# Mutating a nanobody against a DUF2147 domain-containing protein

Our starting design is a nanobody, a single antibody domain with the binding loops CDR1, CDR2 and CDR3. It has no reliable pose on its target, a DUF2147 domain-containing protein, so we cannot yet say what it touches. All structures and binding outcomes here are computed, with no experiment behind them.

The target: MHKRSWIALALAAATSAAMAQATPQGLWRTIDDETGKEKSLVRIVDNAGVFGGRIEKLLDPSKQDAKCDKCSDARKGQPVLGMTIIENVRKNADEPYWDGGTILDPNNGKSYRVRLTPKDGGKTLEVRGFIGPFYRNQTWQRVE

The starting nanobody: EVQLVESGGGLVQAGGSLRLSCVASGISIKYVPLAWYRQPPGNERDWVATILEDQIAYADSVKGRFTVSRDNAKNTLYLQMNSLEPEDTATYYCWDEFRDIWGQGTLVTVSS

In silico complex, binder last:
């Protein structure tokens, strides 16, 4: 005879992101600094501690067929859409950022040393490109 | 089309001052690394100074005598040159590093 219904509490395993440091992994919206317009979506993935990023979407309808004409490596003349632009970035041992890799600018075909720093609880990513002893920051917005 | 146009060069006596200008068109100088280079007669181009946003660096040979600045509203980069010496004689160029674009240069002659 069935005597009682047990209420199964669904334990939501809330593995709180508040206990884990945010990483650069994700989908990020980029902005053209000169125009202020949305430029692309870049997907950054963690492959066994090595972070890479590729352009997953171009947000300017007029740029969908853009190619890296000025690239000097195997990317020369290849479509910008789908291109790997961030390579070999790793967590710095003692600092709250990822570095040691590069970012390609498809517009001029040049690669720069890069530092990636999650900010605002992981909602934004500071992307610091190094130009000799100087640097330039961009802020990317998390989409996913 | 991106252009850089230098001006303000001329003949000046040692100890004097000049201010060079580099007017940019087709870009906003606010967002780009811009540099001054100089080419003494018969020599290679030498780096003088670079500005990116609020970051400025100078070659040792010009520190304390030269000052880089810019006016974003006029889209113009400046080089203030004080205490000029004969070895400062050169053609001075501005350079957009992102686009690898040079101006045509302006000649500075410092007489003793």
């Amino acid at each position: 005879m069935h005597k009682r219904s047990w209420i199964a509490l669904a334990l939501a395993a809330a593995t709180s992101a508040a206990m884990a440091q945010a990483t650069p992994q994700g989908l990020w919206r980029t902005i053209d600094d000169e125009t202020g317009k949305e430029k692309s979506l870049v997907r950054i993935v963690d492959n066994a501690g090595v972070f890479g990023g590729r352009i997953e979407k171009l947000l300017d309808p007029s740029k969908q067929d853009a190619k890296c004409d000025k690239c000097s490596d195997a990317r020369k003349g290849q479509p910008v859409l789908g291109m790997t632009i961030i390579e070999n970035v790793r967590k710095n041992a003692d600092e709250p950022y990822w570095d040691g890799g590069t970012i390609l600018d498809p517009n001029n075909g040049k690669s720069y040393r890069v530092r990636l720093t999650p900010k605002d609880g992981g909602k934004t990513l500071e992307v610091r490109g190094f130009i000799g002893p100087f640097y330039r920051n961009q802020t990317w917005q998390r989409v996913e | 089309e991106v252009q850089l146009v230098e001006s303000g060069g001329g003949l000046v006596q040692a100890g004097g001052s000049l201010r060079l200008s580099c007017v940019a068109s087709g870009i906003s100088i606010k967002y780009v690394p811009l540099a001054w280079y100089r080419q003494p007669p018969g020599n290679e181009r030498d780096w003088v100074a670079t500005i990116l946003e609020d970051q400025i660096a100078y070659a040792d040979s010009v520190k304390g005598r030269f000052t880089v600045s810019r006016d974003n509203a006029k889209n113009t980069l400046y080089l203030q040159m004080n205490s000029l010496e004969p070895e400062d004689t050169a053609t001075y160029y501005c350079w957009d590093e992102f686009r690898d674009i040079w101006g045509q240069g302006t000649l500075v002659t410092v007489s003793s």

Residues are numbered sequentially along each chain, without an antibody numbering scheme. Each mutant is made from the template, the best design so far, and compared with it.

## L52D and F98W

L52 in CDR2 and F98 in CDR3 have no known contacts. Does giving one a negative charge and the other a larger ring improve binding?

No, predicted binding is worse. The mutant finds no dependable pose either, so contacts cannot tell us why.

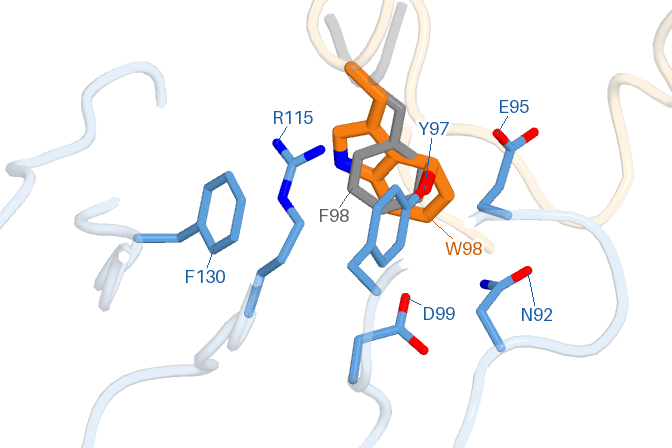
F98W near target Y97, R115 and F130, with the old binder laid onto the new pose, the old side chain gray, the new one orange and target residues blue. Each close-up shows one of several predicted models, with close polar atoms joined by dashes; the description keeps to bonds found in a majority of the models.

## A57W

Consider A57W, which puts a bulky ring at a CDR2 position with no established partner. Does it raise, lower or preserve binding?

It lowers predicted binding. Tryptophan may need more room than this spot offers, but the pose is too uncertain to show that.

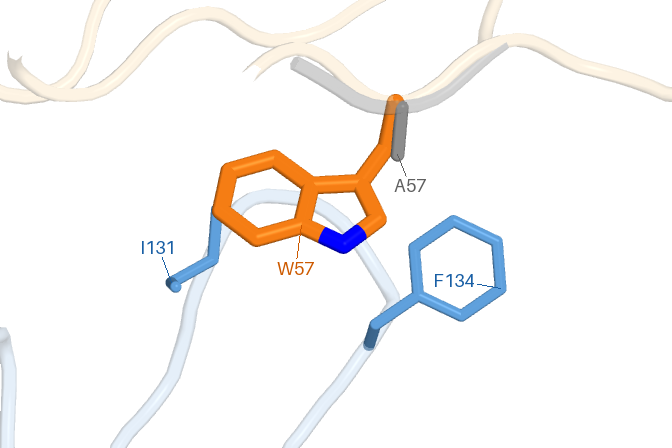
A57W near target I131 and F134, with the old binder laid onto the new pose.

## Y31R and Q55A

Y31 in CDR1 trades its ring for a positive charge, and Q55 in CDR2 loses its amide. Neither has known contacts. What's the verdict?

Unfavorable: modelled binding is weaker. The nanobody still fails to settle, and the two effects cannot be separated.

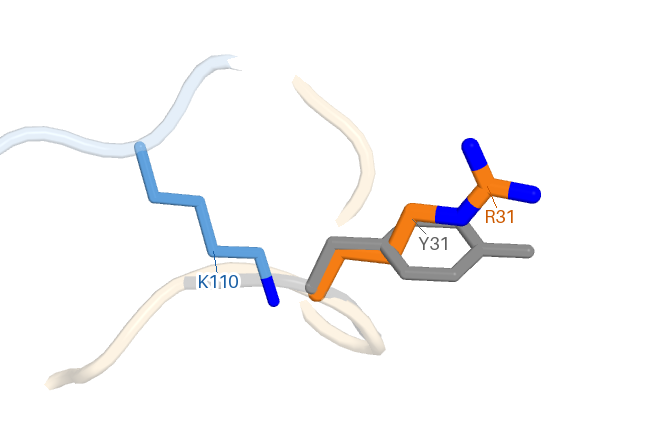
Y31R near target K110, with the old binder laid onto the new pose.

## L52F and E97Q

With their partners unknown, L52 turns aromatic and E97 in CDR3 loses its charge. Will the nanobody engage more strongly?

No, less strongly in the prediction. No trustworthy interface emerges to explain the drop.

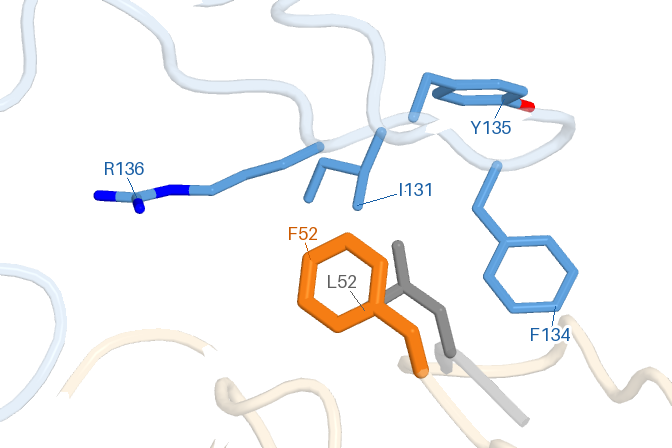
L52F with target I131, F134, Y135 and R136.

## L52I

Isoleucine matches the size of L52, still unplaced on the target, but branches closer to the backbone. Does it make the binder less effective?

Yes, it is predicted to be less effective. The pose remains unresolved, though a loss from so modest a change suggests that shape matters here.

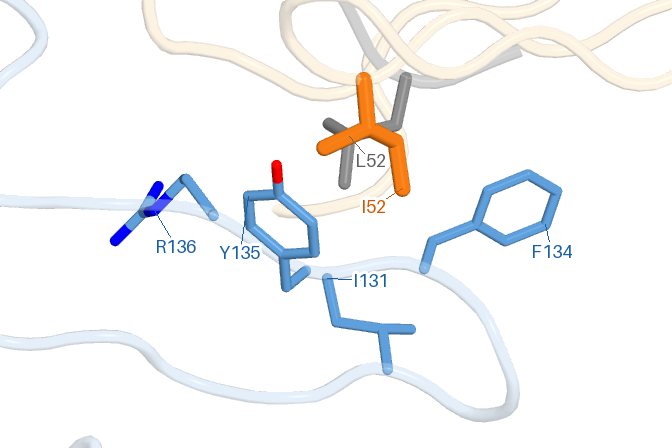
L52I with target I131, F134, Y135 and R136.

## R99S

R99 is a long, positive CDR3 residue with no known partner. Does a small serine bind the target better?

No, computed binding stays about the same. S99 makes no lasting contact, so this side chain may matter little. The template keeps R99.

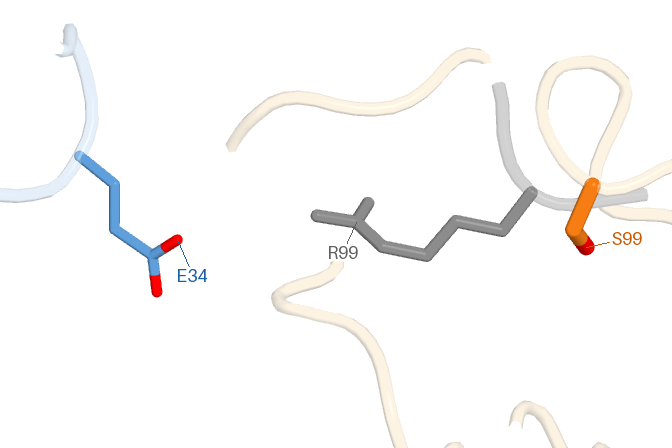
R99S with target E34.

## I51F and D100E

Consider a ring at I51 in CDR2 and a longer acid at D100 in CDR3, neither with defined contacts. Does binding rise, fall or hold?

The model has it falling. Lacking a credible pose, we cannot tell why, and the starting design remains the template.

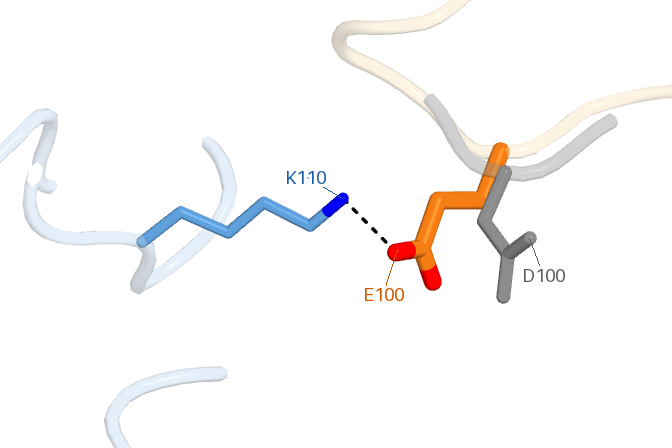
D100E with target K110.

## S28K and P33M

These CDR1 mutations add a positive charge and replace a rigid proline with a flexible, hydrophobic methionine. Neither old residue has known contacts. What's the verdict?

Favorable: predicted binding is far stronger, and the nanobody now has a defined pose. M33 packs against the target's I131 and F134, while K28 only grazes target E34. Methionine plausibly molds itself to that hydrophobic patch, and removing proline may free the loop, but neither mutation is tested alone. Both enter the template.

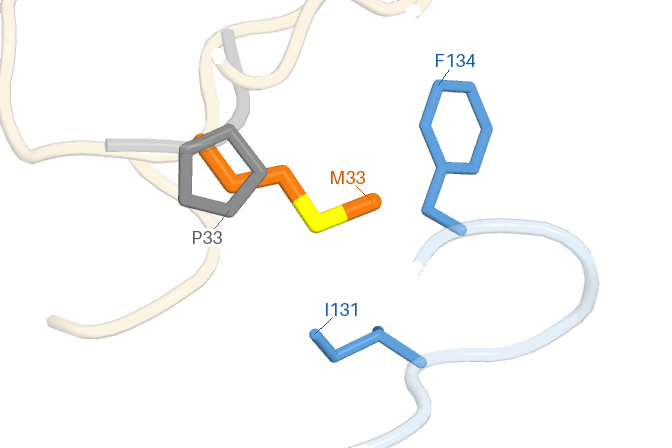
P33M with target I131 and F134.

## V32A

V32 in CDR1 has no steady contact with the target. Will trimming it to alanine let the nanobody engage more strongly?

Yes, more strongly, according to the model. A32 makes no steady contact either, so the gain seems indirect. Perhaps the smaller side chain helps the loop position neighboring Y31 and M33. A32 joins the template.

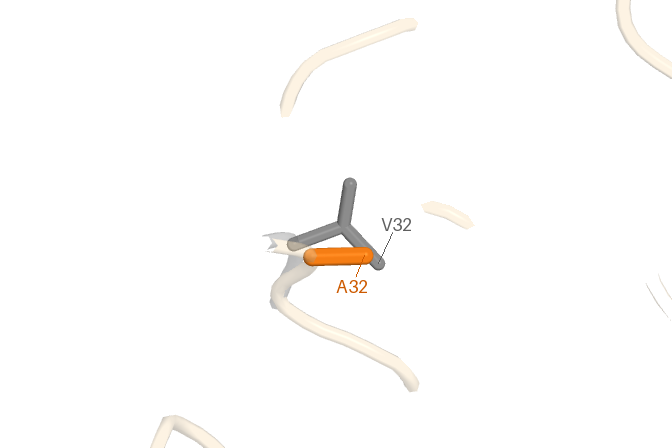
V32A, with no target residue close enough to draw.

## L52F and F98I

L52 now packs against target F134. F98 rests on target I131 and R136, and its backbone hydrogen-bonds to N108. Does adding a ring at 52 and removing one at 98 make the binder less effective?

Yes, far less effective in the prediction, and the defined pose is lost. Phenylalanine may crowd F134, or isoleucine may fail to cover the surface that the ring did.

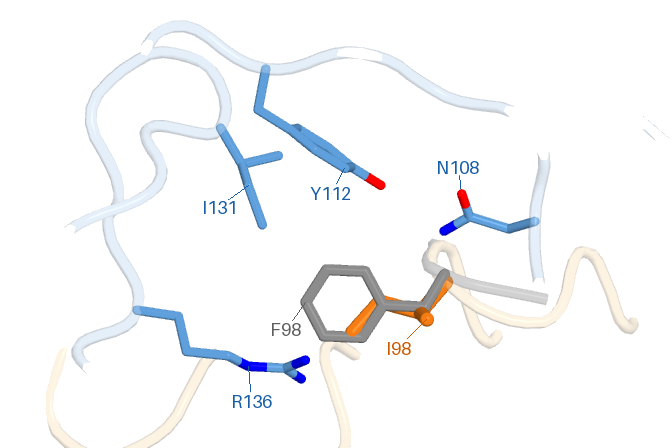
F98I with target N108, Y112, I131 and R136.

## K28R and Q55D

K28 brushes target E34. Q55 lies against target F134 and Y135 and hydrogen-bonds to the Y135 backbone. Do arginine and aspartate bind better in their places?

No, predicted binding is far worse, with no reliable pose. K28R keeps its charge, so Q55D is the likelier cause: aspartate is shorter, cannot donate a side-chain hydrogen bond and brings charge beside aromatic rings.

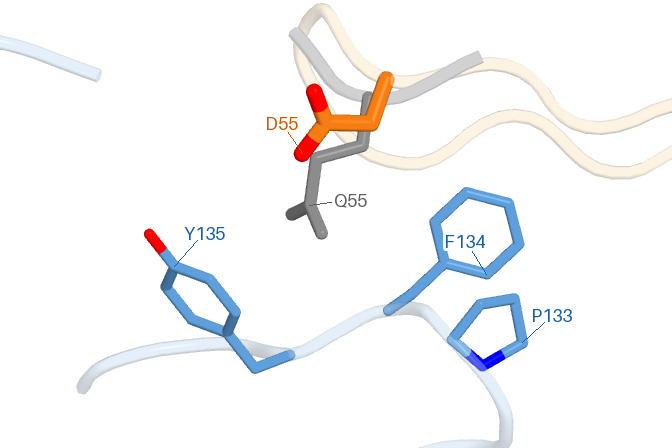
Q55D with target P133, F134 and Y135.

## M33Y and L52M

M33 packs on target I131 and F134, and L52 also leans on F134. Consider tyrosine at 33 and methionine at 52. Do they raise, lower or preserve binding?

They lower modelled binding sharply, and the pose becomes uncertain. Both mutations reshape the surface that meets F134, which suggests a close fit there, although either could be responsible.

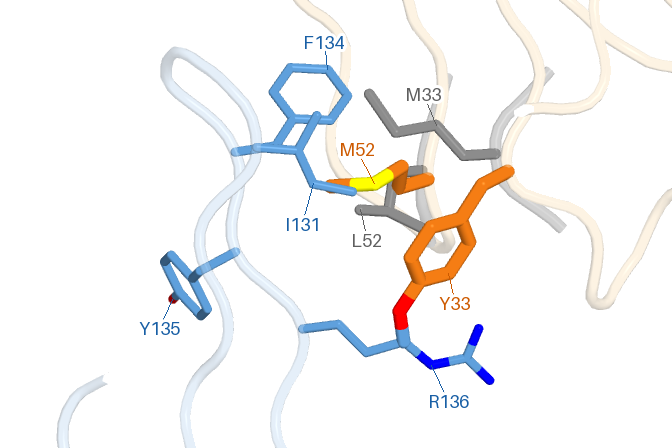
L52M and M33Y with target I131, F134, Y135 and R136.

## M33F and F98L

M33 and F98 both touch target I131, with M33 also reaching F134 and F98 reaching N108 and R136. What's the verdict on making the first aromatic and the second aliphatic?

Strongly unfavorable: computed binding is much weaker. F33 still packs on I131 and F134, but L98 merely skims target N108, K110, Y112, I131 and R136. The backbone hydrogen bond to N108 is gone, as is the salt bridge from the binder's E97 to K110. This suggests the ring at 98 helps seat CDR3, though F33 could also be disturbing the fit.

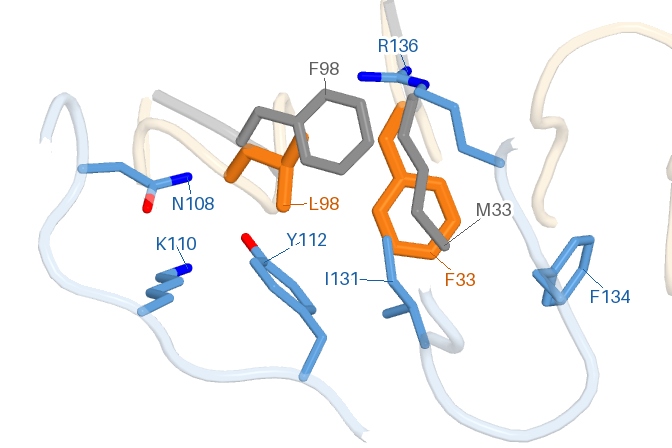
F98L and M33F with target N108, K110, Y112, I131, F134 and R136.

## K28G and Y31S

K28 lightly touches target E34, and Y31 packs against the target loop at D33 and E34. Will shrinking both let the nanobody engage more strongly?

No, predicted engagement is weaker. G28 has no steady contact, and S31 only grazes target D33, E34 and R136. Lost ring packing is a plausible reason, and the missing lysine may contribute.

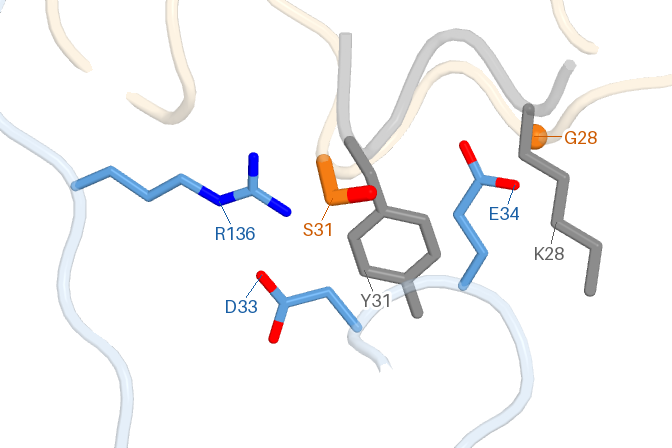
Y31S and K28G with target D33, E34 and R136.

## I29V

I29 in CDR1 has no persistent target contact. Does shortening it to valine make the binder less effective?

No, the model finds it about equally effective. V29 makes no persistent contact either. A salt bridge appears between the binder's D100 and target K110 without a clear benefit, and the template keeps I29.

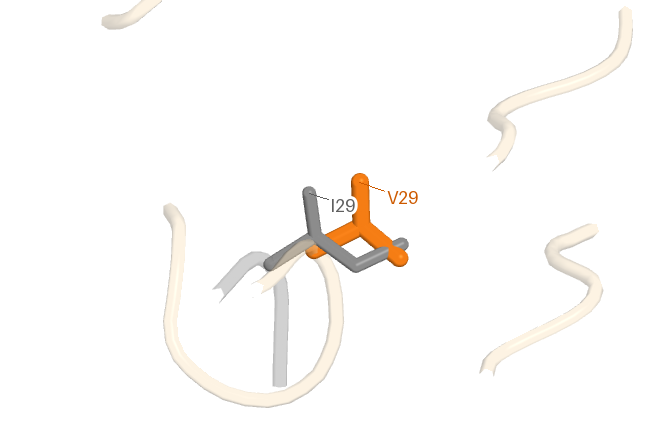
I29V, with no target residue near enough to draw.

## Y31F and I56V

Y31 rests on target D33 and E34, while I56 in CDR2 just reaches F134. Does removing the tyrosine's hydroxyl and shortening the isoleucine improve binding?

No, predicted binding hardly changes. F31 packs on the same residues and V56 still brushes F134, so the hydroxyl looks dispensable. The template stays as it is.

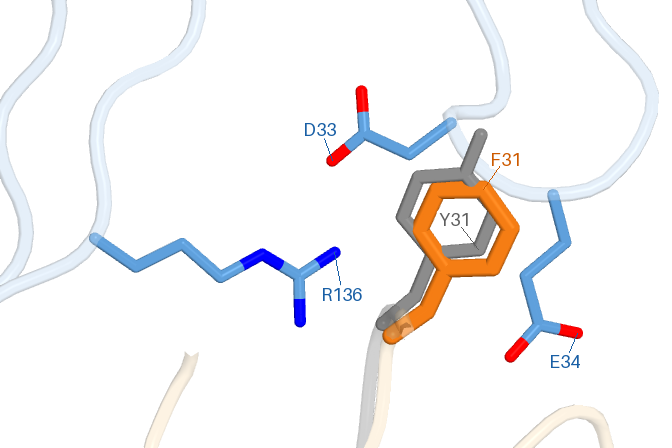
Y31F with target D33, E34 and R136.

## Y31F and E53D

Now consider Y31F, at that same contact with target D33 and E34, together with a shorter acid at E53, a CDR2 residue that grazes target Y135 and R136. Is binding raised, lowered or preserved?

It is raised in the prediction, and both mutations enter the template. D53 forms a salt bridge with target R136, while F31 packs on E34 and hydrogen-bonds to R136 through its backbone. Elsewhere, the binder's D100 pairs with target K110, and F98 stops packing on R136.

Since Y31F with I56V changed little, the likely explanation is that aspartate places its charge better for R136. E53D is never tested alone, however.

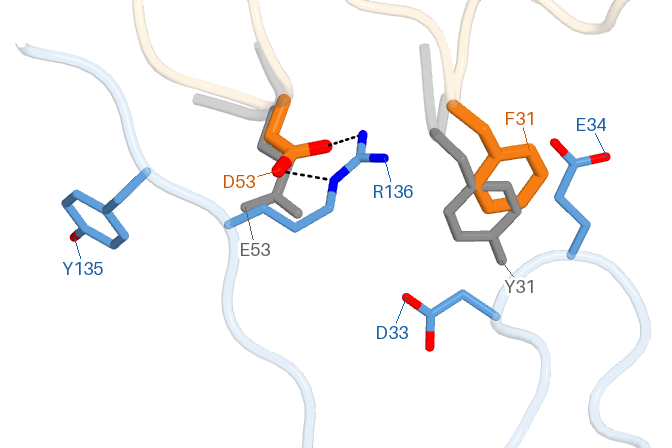
Y31F and E53D with target D33, E34, Y135 and R136.

## T50I and Q55L

T50 in CDR2 packs on target F134. Q55 packs on F134 and Y135 and hydrogen-bonds to the Y135 backbone. What's the verdict on making both hydrophobic?

Very unfavorable: modelled binding is far weaker, and no dependable pose remains. Leucine's side chain cannot hydrogen-bond as glutamine's does, and isoleucine may crowd F134. An aromatic patch need not welcome more hydrophobic bulk.

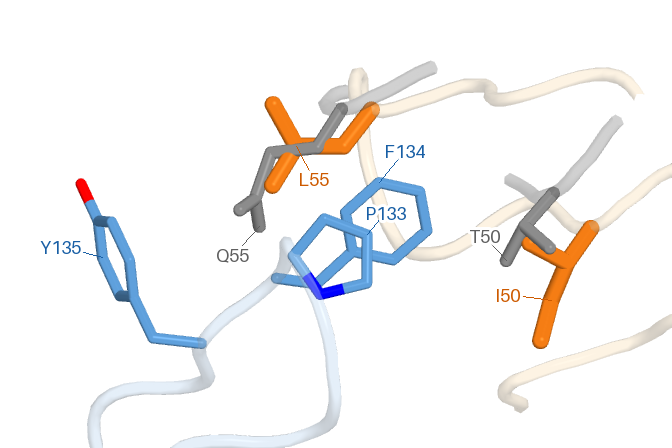
Q55L and T50I with target P133, F134 and Y135.

## What this target wants

The best design carries S28K, Y31F, V32A, P33M and E53D. It has a confidently modelled interface and is predicted to bind far better than the start.

Its sequence: EVQLVESGGGLVQAGGSLRLSCVASGIKIKFAMLAWYRQPPGNERDWVATILDDQIAYADSVKGRFTVSRDNAKNTLYLQMNSLEPEDTATYYCWDEFRDIWGQGTLVTVSS

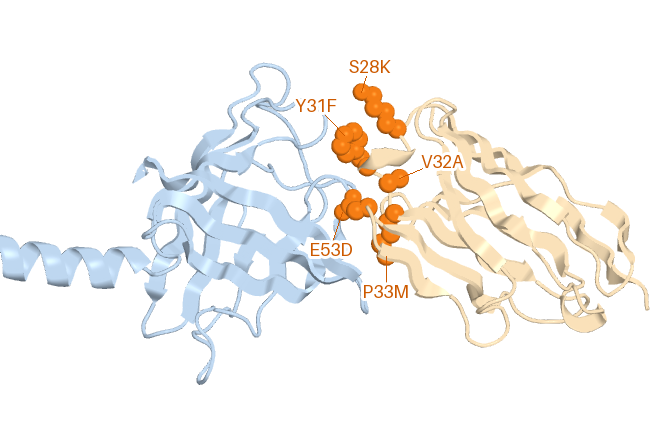
The whole final complex, with the target pale blue, the binder pale orange and the side chains that differ from the start as orange spheres.

The predictions favor a close fit around the target's hydrophobic strand residues I131 and F134. The binder's M33 touches both, T50, L52, Q55 and A57 gather around F134, and E97 and F98 rest against I131. Flexible methionine at 33, leucine at 52, a small residue at 57 and phenylalanine at 98 are the preferred choices. Glutamine suits 55, where it both packs and hydrogen-bonds to the backbone of target Y135.

Around this patch, the models favor acids facing the target's positive charges: D53 for R136, and E97 and D100 for K110. Backbone hydrogen bonds link the binder's F31, E97 and F98 to target R136, K110 and N108, respectively. In CDR1, a ring at 31 covers target E34, and alanine is preferred over valine at 32.

The predictions argue against adding bulk around target F134, replacing L52, removing the amide at 55, or giving up the rings at 31 and 98. Most of those warnings come from paired mutations, and some from designs without a reliable pose, so they are firmer as a pattern than for any single residue.